# Greasy grooves and charged rims: designing a binder for a Legionella cell-division protein

Some binding sites ask for two kinds of chemistry at once. This one has a long greasy surface, built mostly from leucine, methionine, valine and phenylalanine on packed helices. Around it run arginines, acids and a loop whose backbone can still form hydrogen bonds. A binder has to bury oily side chains in the middle and place the right charges at the rim, without mixing up the two.

The target is a protein involved in cell division from Legionella oakridgensis, possibly one domain of it. Its HPFREGNGR stretch matches the signature motif of the Fic protein family. Every structure and every binding outcome here is computed, not measured, and whether any of these designs really binds is unknown.

Target sequence: MSKGDFQFAASFLIDKLMRELETKFLNQYTPCKFSGDELTYALGIVHVELIIIHPFREGNGRVSRLLANLMAMQAGFPQLNFEPIDKTENTDGFNQYIEAIHAGFDGHYQPIKQIFAKILNAS

Starting binder, 93 residues: DLLKEYRKLEAKRLRAIAEKHFGPEAAKIRWREDDGDEDSKEEISEILKLFAKAPPSKILEFLKEFGELIKESDEEPDDIDEEFEEFRLRRRR

Here is the predicted structure of the unmutated complex.
């Protein structure tokens, strides 16, 4: 049986991890002034690291894409086109995206960089 | 597209978030009384432009508030949540 103390500790862990996202990644990669490979790297790293935290019960994909949109806008894009990774519109692209996230969990960011290269090219 | 990501949000709630963080600057955004798709895209785009200029701490607060709006909307399951359901509170390893 869980207690309020246990749930309260879990809430503090999420807050701690989100502050670490800010200090370790947002401070480094925003304002996002990158282009080319540096841009896809910045987008990919931040995207994976937010997904790792998984801060919400629902909507973590949409929140992660929101942050990517904000960073892309900082770099001069008006809006990212996520159709290359849309599960319904492009199942193979979606599967590659999921595999790229898994590789990112292990610190291998080349796959997620290539995913964002496709997204930027479609945008 | 932008509307696809945000169409399930209440425009009133999203406006309130923007006004909380930017006050008069957000109040200048033209808000429509109907839900026309093209009009909603412009409103959402203006809100995102404000947050794109914000410091990291304000961006972080926006992410949290946006996540709460999704939670309250009874939306269909998110693609990432379906694939990574065991990662909540998980640190990198």
């Amino acid at each position: 049986m869980s207690k309020g103390d246990f749930q309260f500790a879990a809430s503090f862990l999420i807050d701690k991890l989100m502050r670490e996202l800010e200090t370790k990644f947002l401070n480094q990669y925003t304002p996002c002034k990158f282009s080319g490979d540096e841009l896809t790297y910045a987008l990919g790293i931040v995207h994976v690291e937010l997904i790792i935290i998984h801060p919400f019960r629902e909507g973590n994909g949409r929140v992660s894409r929101l942050l990517a949109n904000l960073m892309a806008m900082q770099a001069g894009f008006p809006q990212l086109n996520f159709e290359p990774i849309d599960k319904t519109e492009n199942t193979d692209g979606f599967n590659q995206y999921i595999e790229a996230i898994h590789a990112g969990f292990d610190g291998h960011y080349q796959p997620i960089k290539q995913i964002f290269a496709k997204i930027l090219n479609a945008s | 597209d932008l509307l696809k990501e945000y169409r399930k949000l209440e425009a009133k709630r999203l406006r309130a978030i923007a006004e909380k963080h930017f006050g008069p600057e957000a109040a200048k955004i033209r808000w429509r009384e109907d839900d026309g798709d093209e009009d909603s895209k412009e409103e959402i785009s203006e809100i995102l432009k404000l947050f794109a200029k914000a410091p990291p701490s304000k961006i972080l607060e926006f992410l949290k508030e946006f996540g709460e709006l999704i939670k309250e909307s009874d939306e269909e399951p998110d693609d990432i949540d379906e694939e990574f359901e065991e990662f909540r509170l998980r640190r990198r390893r």

In the starting model, binder helices 3 and 4 cover the greasy surface. L48, L60, F62, L63 and F66 lie against target residues such as M18, V63, L66, L70 and M73. Binder helix 5 runs past the target's loop, where D81 hydrogen-bonds around G59 and N60, and on to F84, which sits among I98, I101, H102 and F105. Near the binder's start, E5 pairs with the target's R65 and Y6 rests on L66.

Each step below tests one or more swaps on the working design, which changes only when a variant ranks better.

## 1. E85Q/R90K

The first step makes two swaps, E85Q on helix 5 and R90K in the tail, and the model sees no real change in binding. E85 only grazes the target's H54, and Q85 does the same. Position 90 has no steady contact with either side chain. Swaps at the edge of an interface probably have little to act on. The working design stays as it was.

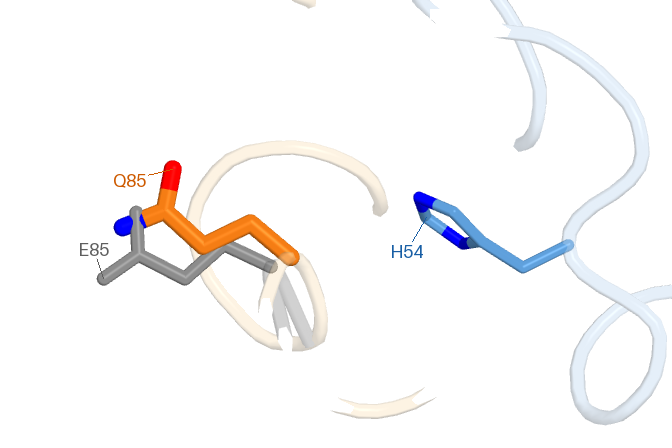
E85Q beside the target's H54, with the old side chain in gray, the new one in orange and the target in blue. Throughout, dashed lines are the polar contacts of just the one model drawn; the text goes by what most predictions agree on, which may be fewer bonds.

## 2. L60M/K71E

Here L60M and K71E both fall on helix 4, and the modelled interface improves. L60 touches the target's M18 and E22; M60 reaches those two plus L21 and L26. K71 has no steady partner, while E71 lies against F56 and R57 and hydrogen-bonds to the backbone of R57. A long, flexible, oily side chain plausibly suits the first site and an acid the second, though the pair was tested only together. Both swaps are carried forward.

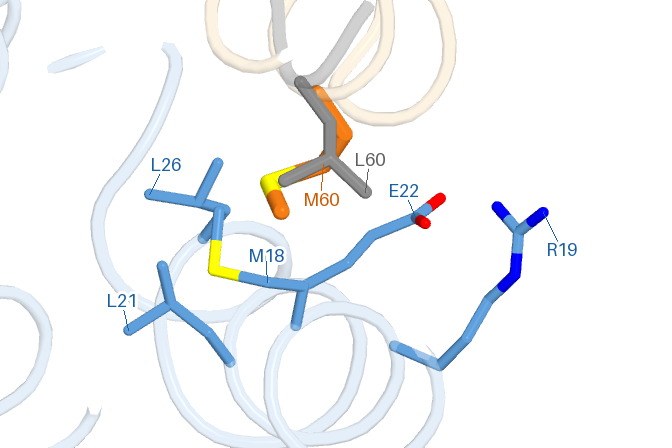
L60M with the target's M18, R19, L21, E22 and L26.

## 3. Y6E/F66K/E68R/R91L

Four swaps arrive together: Y6E, F66K, E68R and R91L. This variant is far less likely to bind, by the model. Y6 loses its place on the target's L66, and E6 finds no steady partner. F66 had covered V63 and L66; K66 instead brings a positive charge close to R62. R91 had lain on L17, and L91 touches nothing steadily, while position 68 still only brushes F56. Charges where aromatic rings met a greasy surface are a likely part of the damage. None of the four is kept.

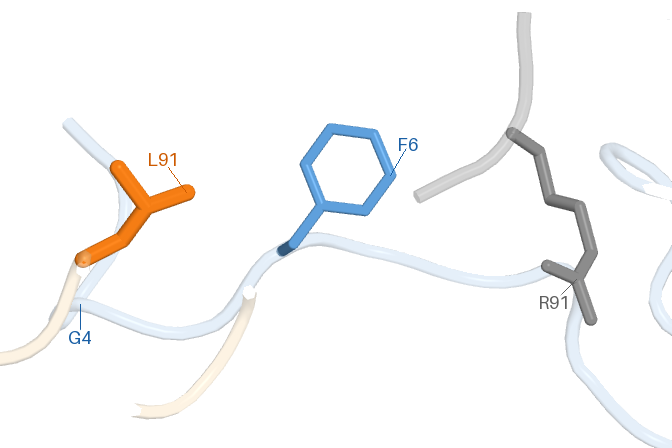
R91L near the target's G4 and F6, with the old binder laid onto the new pose.

## 4. L2I/R15K/D74V/R92L

With L2I, R15K, D74V and R92L in place, predicted binding is about level with the working design, which therefore stands. The largest local change is at the tail: R92 has a salt bridge with the target's E49, a hydrogen bond to Y109 and contact with F105, and L92 trades them all for L13. I2 keeps F82 and adds R65 and N69, V74 now meets R62, and position 15 is away from the target. Gains and losses may simply offset each other.

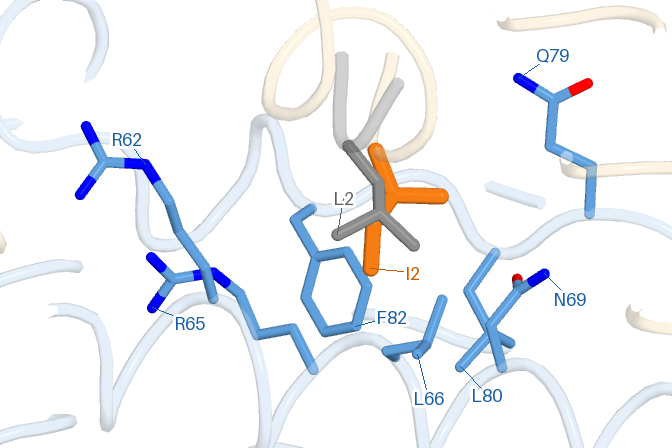
L2I with the target's R62, R65, L66, N69, Q79, L80 and F82.

## 5. E75S/F87Y

E75S, in the loop before helix 5, and F87Y, on that helix, leave the modelled interface about as good as before. S75 gains a hydrogen bond to the target's R62, where E75 had no steady contact. Y87 stays on F105 but lets go of H102. Tyrosine is still a large aromatic, which probably explains why the exchange is tolerated. Neither swap is adopted.

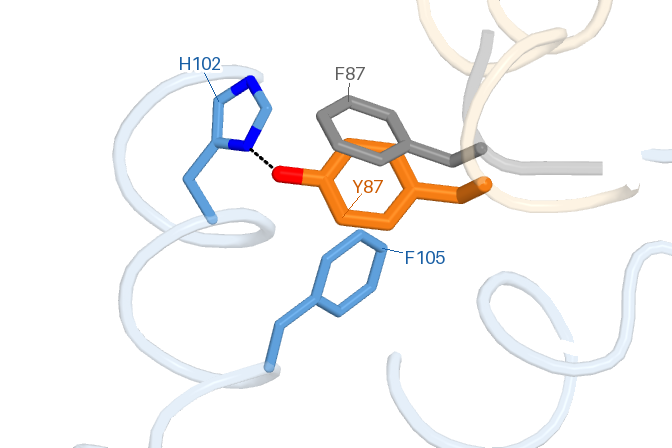
F87Y with the target's H102 and F105.

## 6. A52L/I70Q/D81V/R92K

This step combines A52L, I70Q, D81V and R92K, and it is expected to hurt binding. D81 sits uncomfortably close to the target's E58, another acid, yet it hydrogen-bonds to the backbone of G59 and to N60. V81 keeps only contact with N60. K92 loses all of R92's partners, while L52 and Q70 hold their predecessors' contacts. Valine cannot replace an acid's hydrogen bonds, so D81V is a reasonable suspect, but not an isolated one. The working design is unchanged.

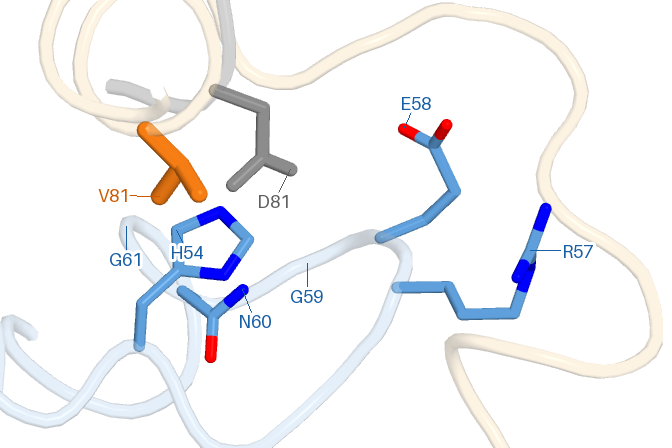
D81V with the target's H54, R57, E58, G59, N60 and G61.

## 7. D1Q/L48V/F84Y/R88D

Next come D1Q, L48V, F84Y and R88D, and the predicted interface deteriorates badly. The shorter V48 keeps the target's M73 but loses L66. F84 leaves I98, I101 and H102, and Y84 ends up against H54. R88 had covered H54; D88 has no steady contact. Only Q1 gains, touching E83. Tyrosine's added hydroxyl may sit poorly in the mostly greasy site that F84 fills. All four swaps are dropped.

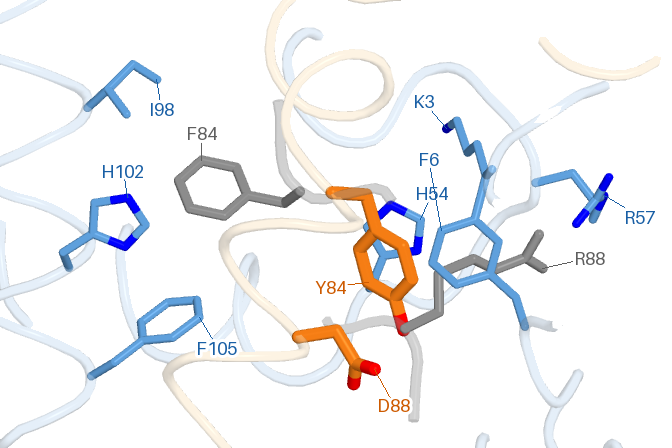
F84Y and R88D with the target's K3, F6, H54, R57, I98, H102 and F105.

## 8. E5K/M60V/L63D/D79E

E5K, M60V, L63D and D79E together make binding far less likely, by the model, which cannot settle on a reliable placement for this variant. New contacts therefore can't be read, but the old ones are clear. E5 and D79 both pair with the target's R65, M60 reaches M18, L21, E22 and L26, and L63 lies on V63 and L67. Putting an acid at the oily L63 site and a positive charge opposite R65 are both plausible causes. Nothing is carried forward.

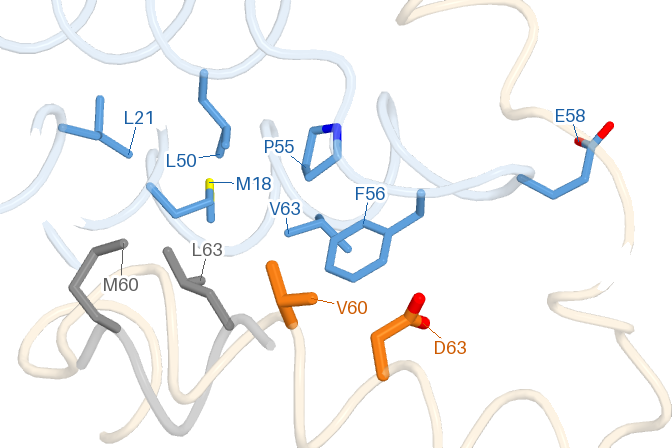
L63D and M60V near the target's M18, L21, L50, P55, F56, E58 and V63, with the variant laid onto the earlier design's pose.

## 9. L2P/Y6E/D79P/R92L

L2P, Y6E, D79P and R92L are tried as a set, and the result is less likely to bind, by the model. P2 loses the target's F82, and E6 again loses L66. P79 still touches F94 and gains K87, but the salt bridge from D79 to R65 is gone. L92 now rests on L13 and L17. New salt bridges from binder E10 and E33 to R62 and R65 don't make up the difference. Proline has no charge to offer R65, which may be part of the cost. The working design holds.

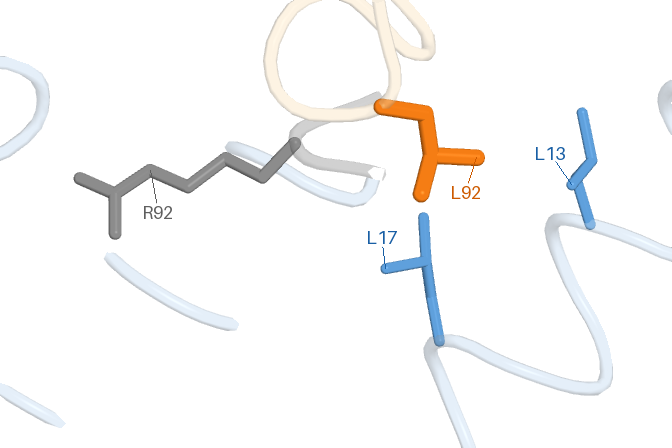
R92L with the target's L13 and L17, the old binder laid onto the new pose.

## 10. L2V/A52L

Two swaps this time, L2V in the opening loop and A52L on helix 3, and predicted binding barely moves. V2 gives up the target's F82. L52 stays on M73, adds Q74 and keeps the backbone hydrogen bond to Q74. That bond comes from the binder's backbone, so it probably depends little on the side chain. Neither swap is taken up.

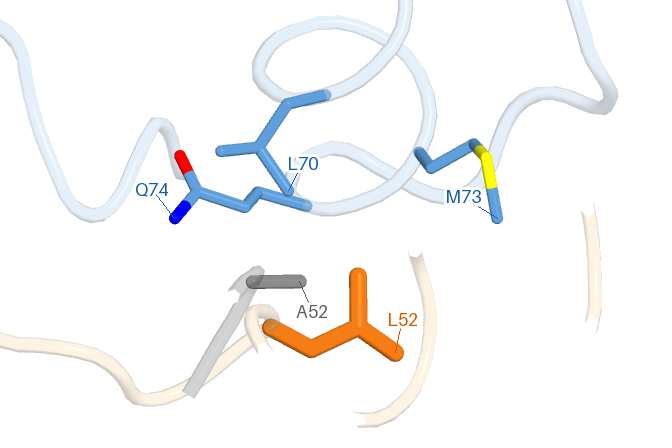
A52L with the target's L70, M73 and Q74.

## 11. A52L/R92L

A52L returns, now beside R92L, and again the model finds no meaningful difference. L52 makes the same contacts with the target's M73 and Q74. L92 gives up E49, F105 and Y109 for L13 alone. Losing a salt bridge with so little effect suggests that R92, out in the flexible tail, contributes modestly. The working design remains in place.

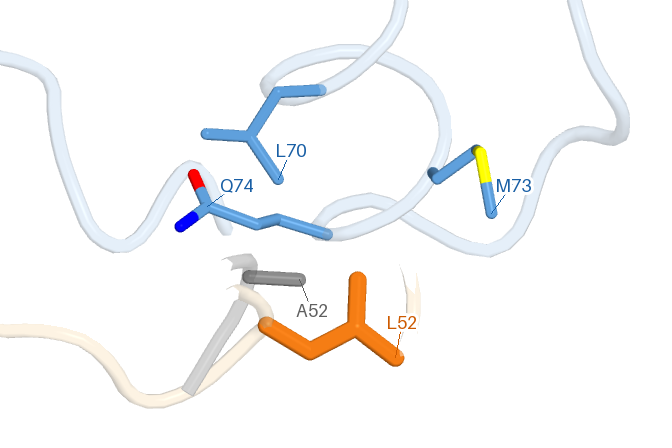
A52L, here paired with R92L, near the target's L70, M73 and Q74.

## 12. P56F/E68R/E82D/F84I

With P56F, E68R, E82D and F84I, the modelled interface gets worse and the binder shifts on the target. F56 holds L26 and adds E22 and T30, and R68 gains a salt bridge with D15. Against that, D82 loses the salt bridge to K87, and I84 touches I51 instead of I98, I101 and H102. Isoleucine is smaller than phenylalanine and not aromatic, so it probably fills that site less well. No swap is kept.

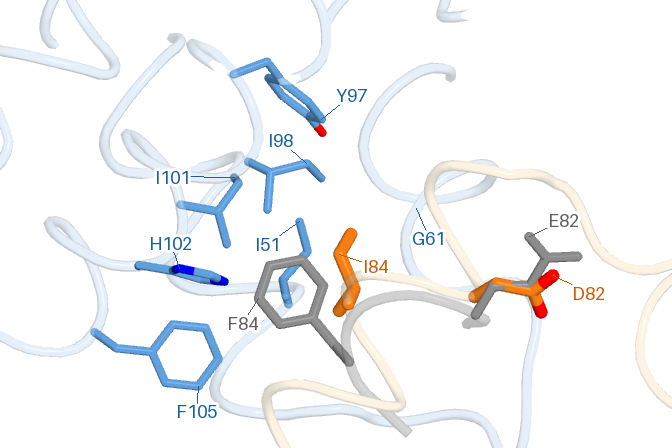
F84I and E82D with the target's I51, G61, Y97, I98, I101, H102 and F105.

## 13. D1P/I59V/F62L/L63M

D1P, I59V, F62L and L63M yield a design the model ranks level with the working one. M63 keeps the target's V63 and L67 and adds L50. V59 only skims L67 and L70, L62 lets go of L66, and position 1 has no steady contact either way. All three helix 4 swaps exchange one oily side chain for another, which is probably why they are tolerated. The working design carries on unaltered.

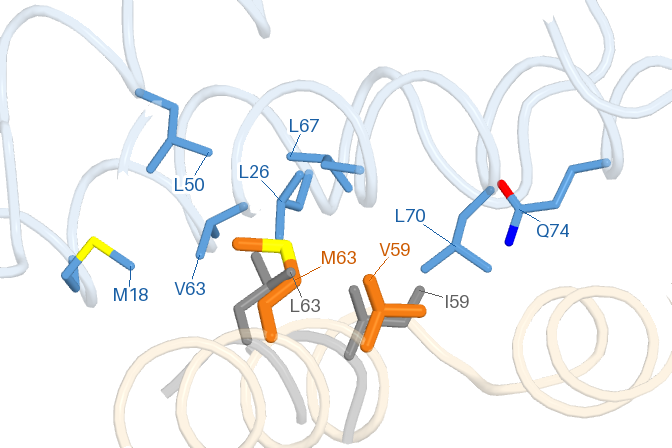
L63M and I59V with the target's M18, L26, L50, V63, L67, L70 and Q74.

## 14. L48K/F87L

L48K on helix 3 and F87L on helix 5 are expected to hurt, and the modelled pose moves. L48 had lain on the target's L66 and M73; K48 merely skims M73, Q74 and G76. L87 leaves H102 and F105 for H54. A lysine is a poor match for that greasy patch, a likely contributor, though F87L may share the blame. Both are set aside.

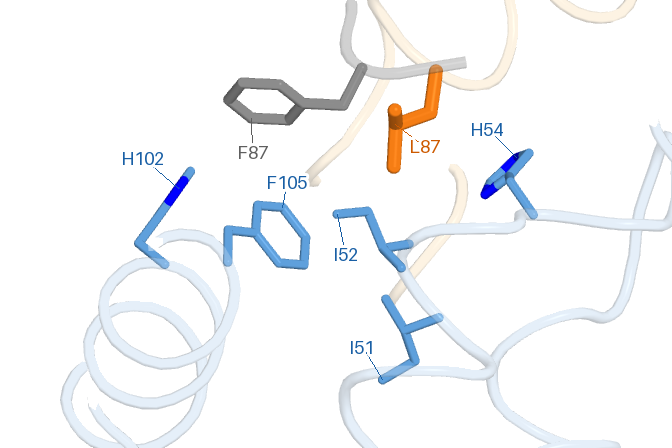
F87L with the target's I51, I52, H54, H102 and F105.

## 15. L48H/P56T/E71Y/D74W

L48H, P56T, E71Y and D74W come as a group, and predicted binding falls sharply. H48 leaves the target's L66 and M73 for G76. T56 keeps L26 and gains hydrogen bonds to N27 and T30. Y71 still hydrogen-bonds to R57 but loses F56, and W74 finds no steady contact. Histidine is more polar than leucine, so it probably serves the oily patch less well. The working design is kept.

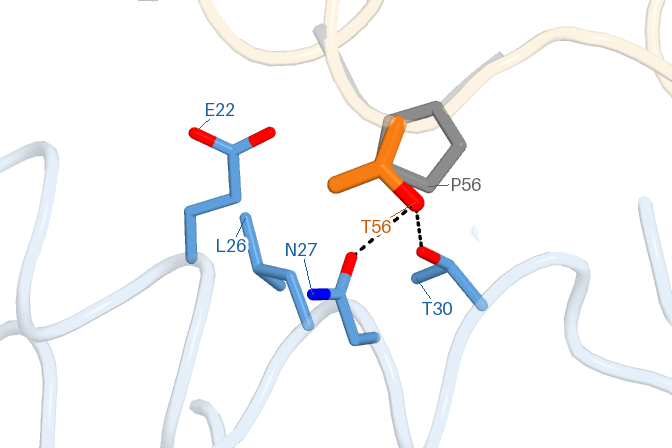
P56T with the target's E22, L26, N27 and T30.

## 16. P56H/S57K

P56H and S57K, neighbours at the start of helix 4, make no clear difference to predicted binding. H56 keeps the target's L26 and N27 and adds E22. K57 loses the backbone hydrogen bond that S57 makes to E22 and only grazes that residue. The contacts H56 retains may balance this loss. Neither swap joins the working design.

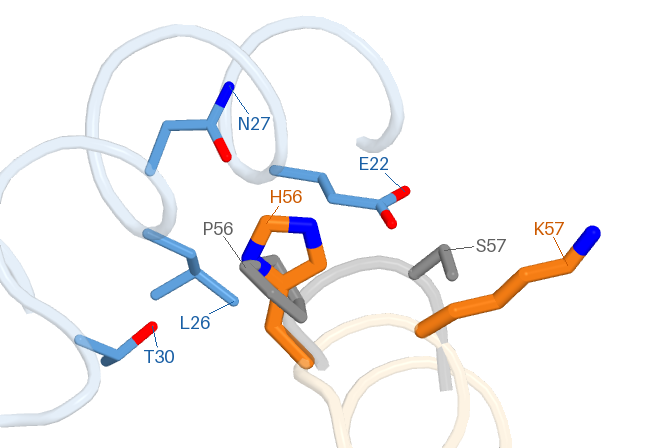
P56H and S57K with the target's E22, L26, N27 and T30.

## 17. F66W/E71V/D74H/R88W

F66W, E71V, D74H and R88W go in together, and the variant is less likely to bind, by the model. W66 still covers the target's V63 and L66, and W88 keeps H54 while adding I51. E71 is the clearer loss: its hydrogen bond to the backbone of R57 disappears, and V71 merely skims the loop. H74 barely meets E58. Valine has no polar group to replace that bond, a likely part of the decline. None of these swaps stays.

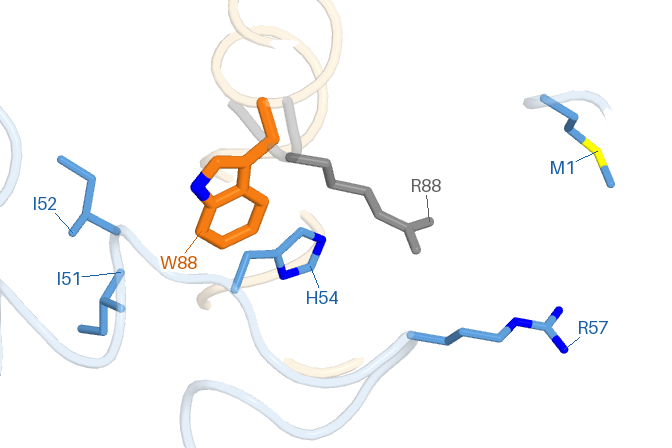
R88W with the target's M1, I51, I52, H54 and R57.

## 18. E19L/S45R/I70V/R92L

E19L, S45R, I70V and R92L make the design more likely to bind, by the model. The swapped positions hardly explain it: position 19 has no steady contact, R45 only brushes M73 and Q79, V70 stays on R62, and L92 loses R92's partners. The gains lie elsewhere, with binder K4 pairing with the target's D86, E5 making a backbone hydrogen bond to R62, and Y6 hydrogen-bonding to N69. Why these swaps would bring that about is unclear from the contacts. All four are carried forward.

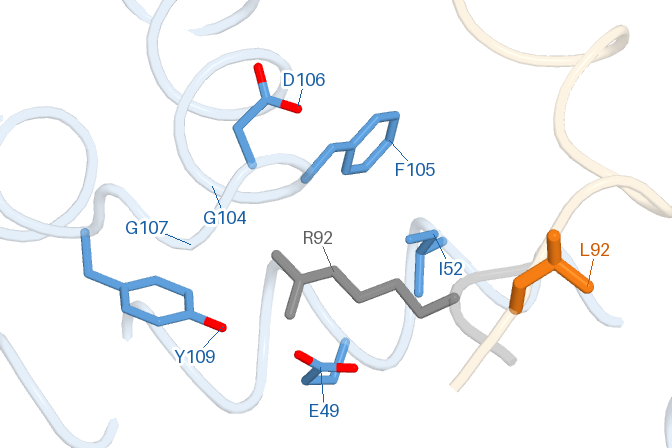
R92L with the target's E49, I52, G104, F105, D106, G107 and Y109.

## 19. L2S/Y6G/L63A/G67I

L2S, Y6G, L63A and G67I are tested on the updated design, and the modelled interface deteriorates severely. S2 drops the target's Q79. G6 loses both L66 and the hydrogen bond to N69. A63 only grazes V63, where L63 also covered L66 and L67. I67 does gain F56 and V63. Cutting two large side chains down probably leaves greasy surface uncovered. The working design stays as step 18 left it.

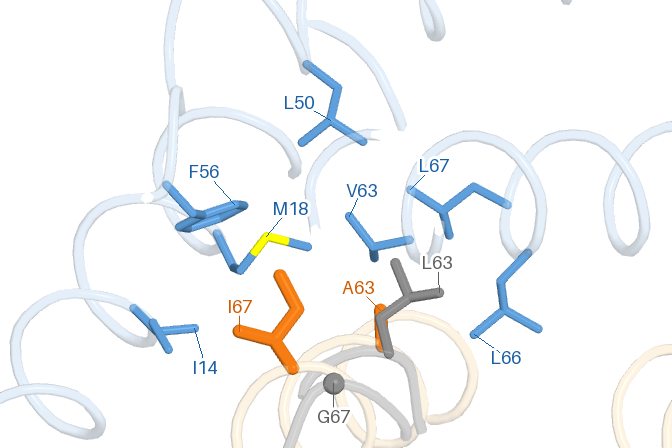
L63A and G67I with the target's I14, M18, L50, F56, V63, L66 and L67.

## What this target wants from a binder

The design from step 18 is the overall best, and the model ranks it above the start. It carries E19L, S45R, L60M, I70V, K71E and R92L.

Final binder: DLLKEYRKLEAKRLRAIALKHFGPEAAKIRWREDDGDEDSKEEIREILKLFAKAPPSKIMEFLKEFGELVEESDEEPDDIDEEFEEFRLRRLR

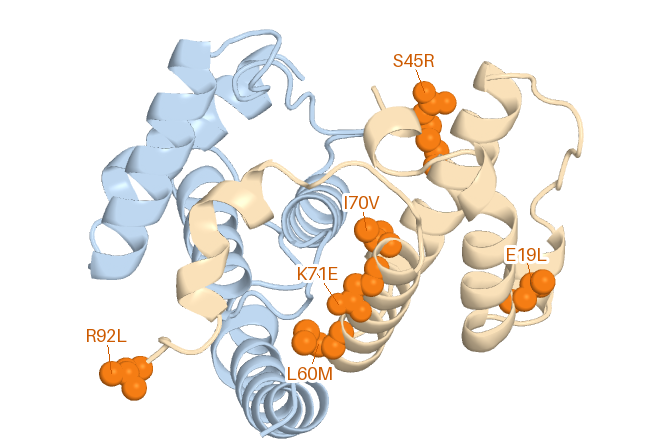
The whole final complex, target in pale blue and binder in pale orange, with the side chains that differ from the start as orange spheres.

The predictions favor a greasy core on helices 3 and 4. L48, M60, L63 and F66 should stay large and oily against the target's M18, L26, V63, L66, L67 and M73. Methionine is tolerated at 63, but aspartate and alanine there appear only in sets that fall far behind. At 48, valine, lysine and histidine all come in losing sets. Y6 belongs to this core too: glutamate or glycine there accompanies a loss each time.

On helix 5, F84 looks best left as phenylalanine among I98, I101, H102 and F105, while F87 accepts tyrosine.

The rim calls for acids in particular places. E5 and D79 face R65, D81 serves the G59 and N60 loop, and E71 reaches the backbone of R57. Replacements at these four positions appear only in losing sets, but always with other swaps, so their separate costs remain uncertain.

Other positions are more forgiving. A52 accepts leucine, P56 accepts histidine, and R92 can become leucine without a clear penalty. What the predictions advise against is a charge in the greasy core, a small residue where a large one covers the surface, or an oily side chain where an acid holds the loop.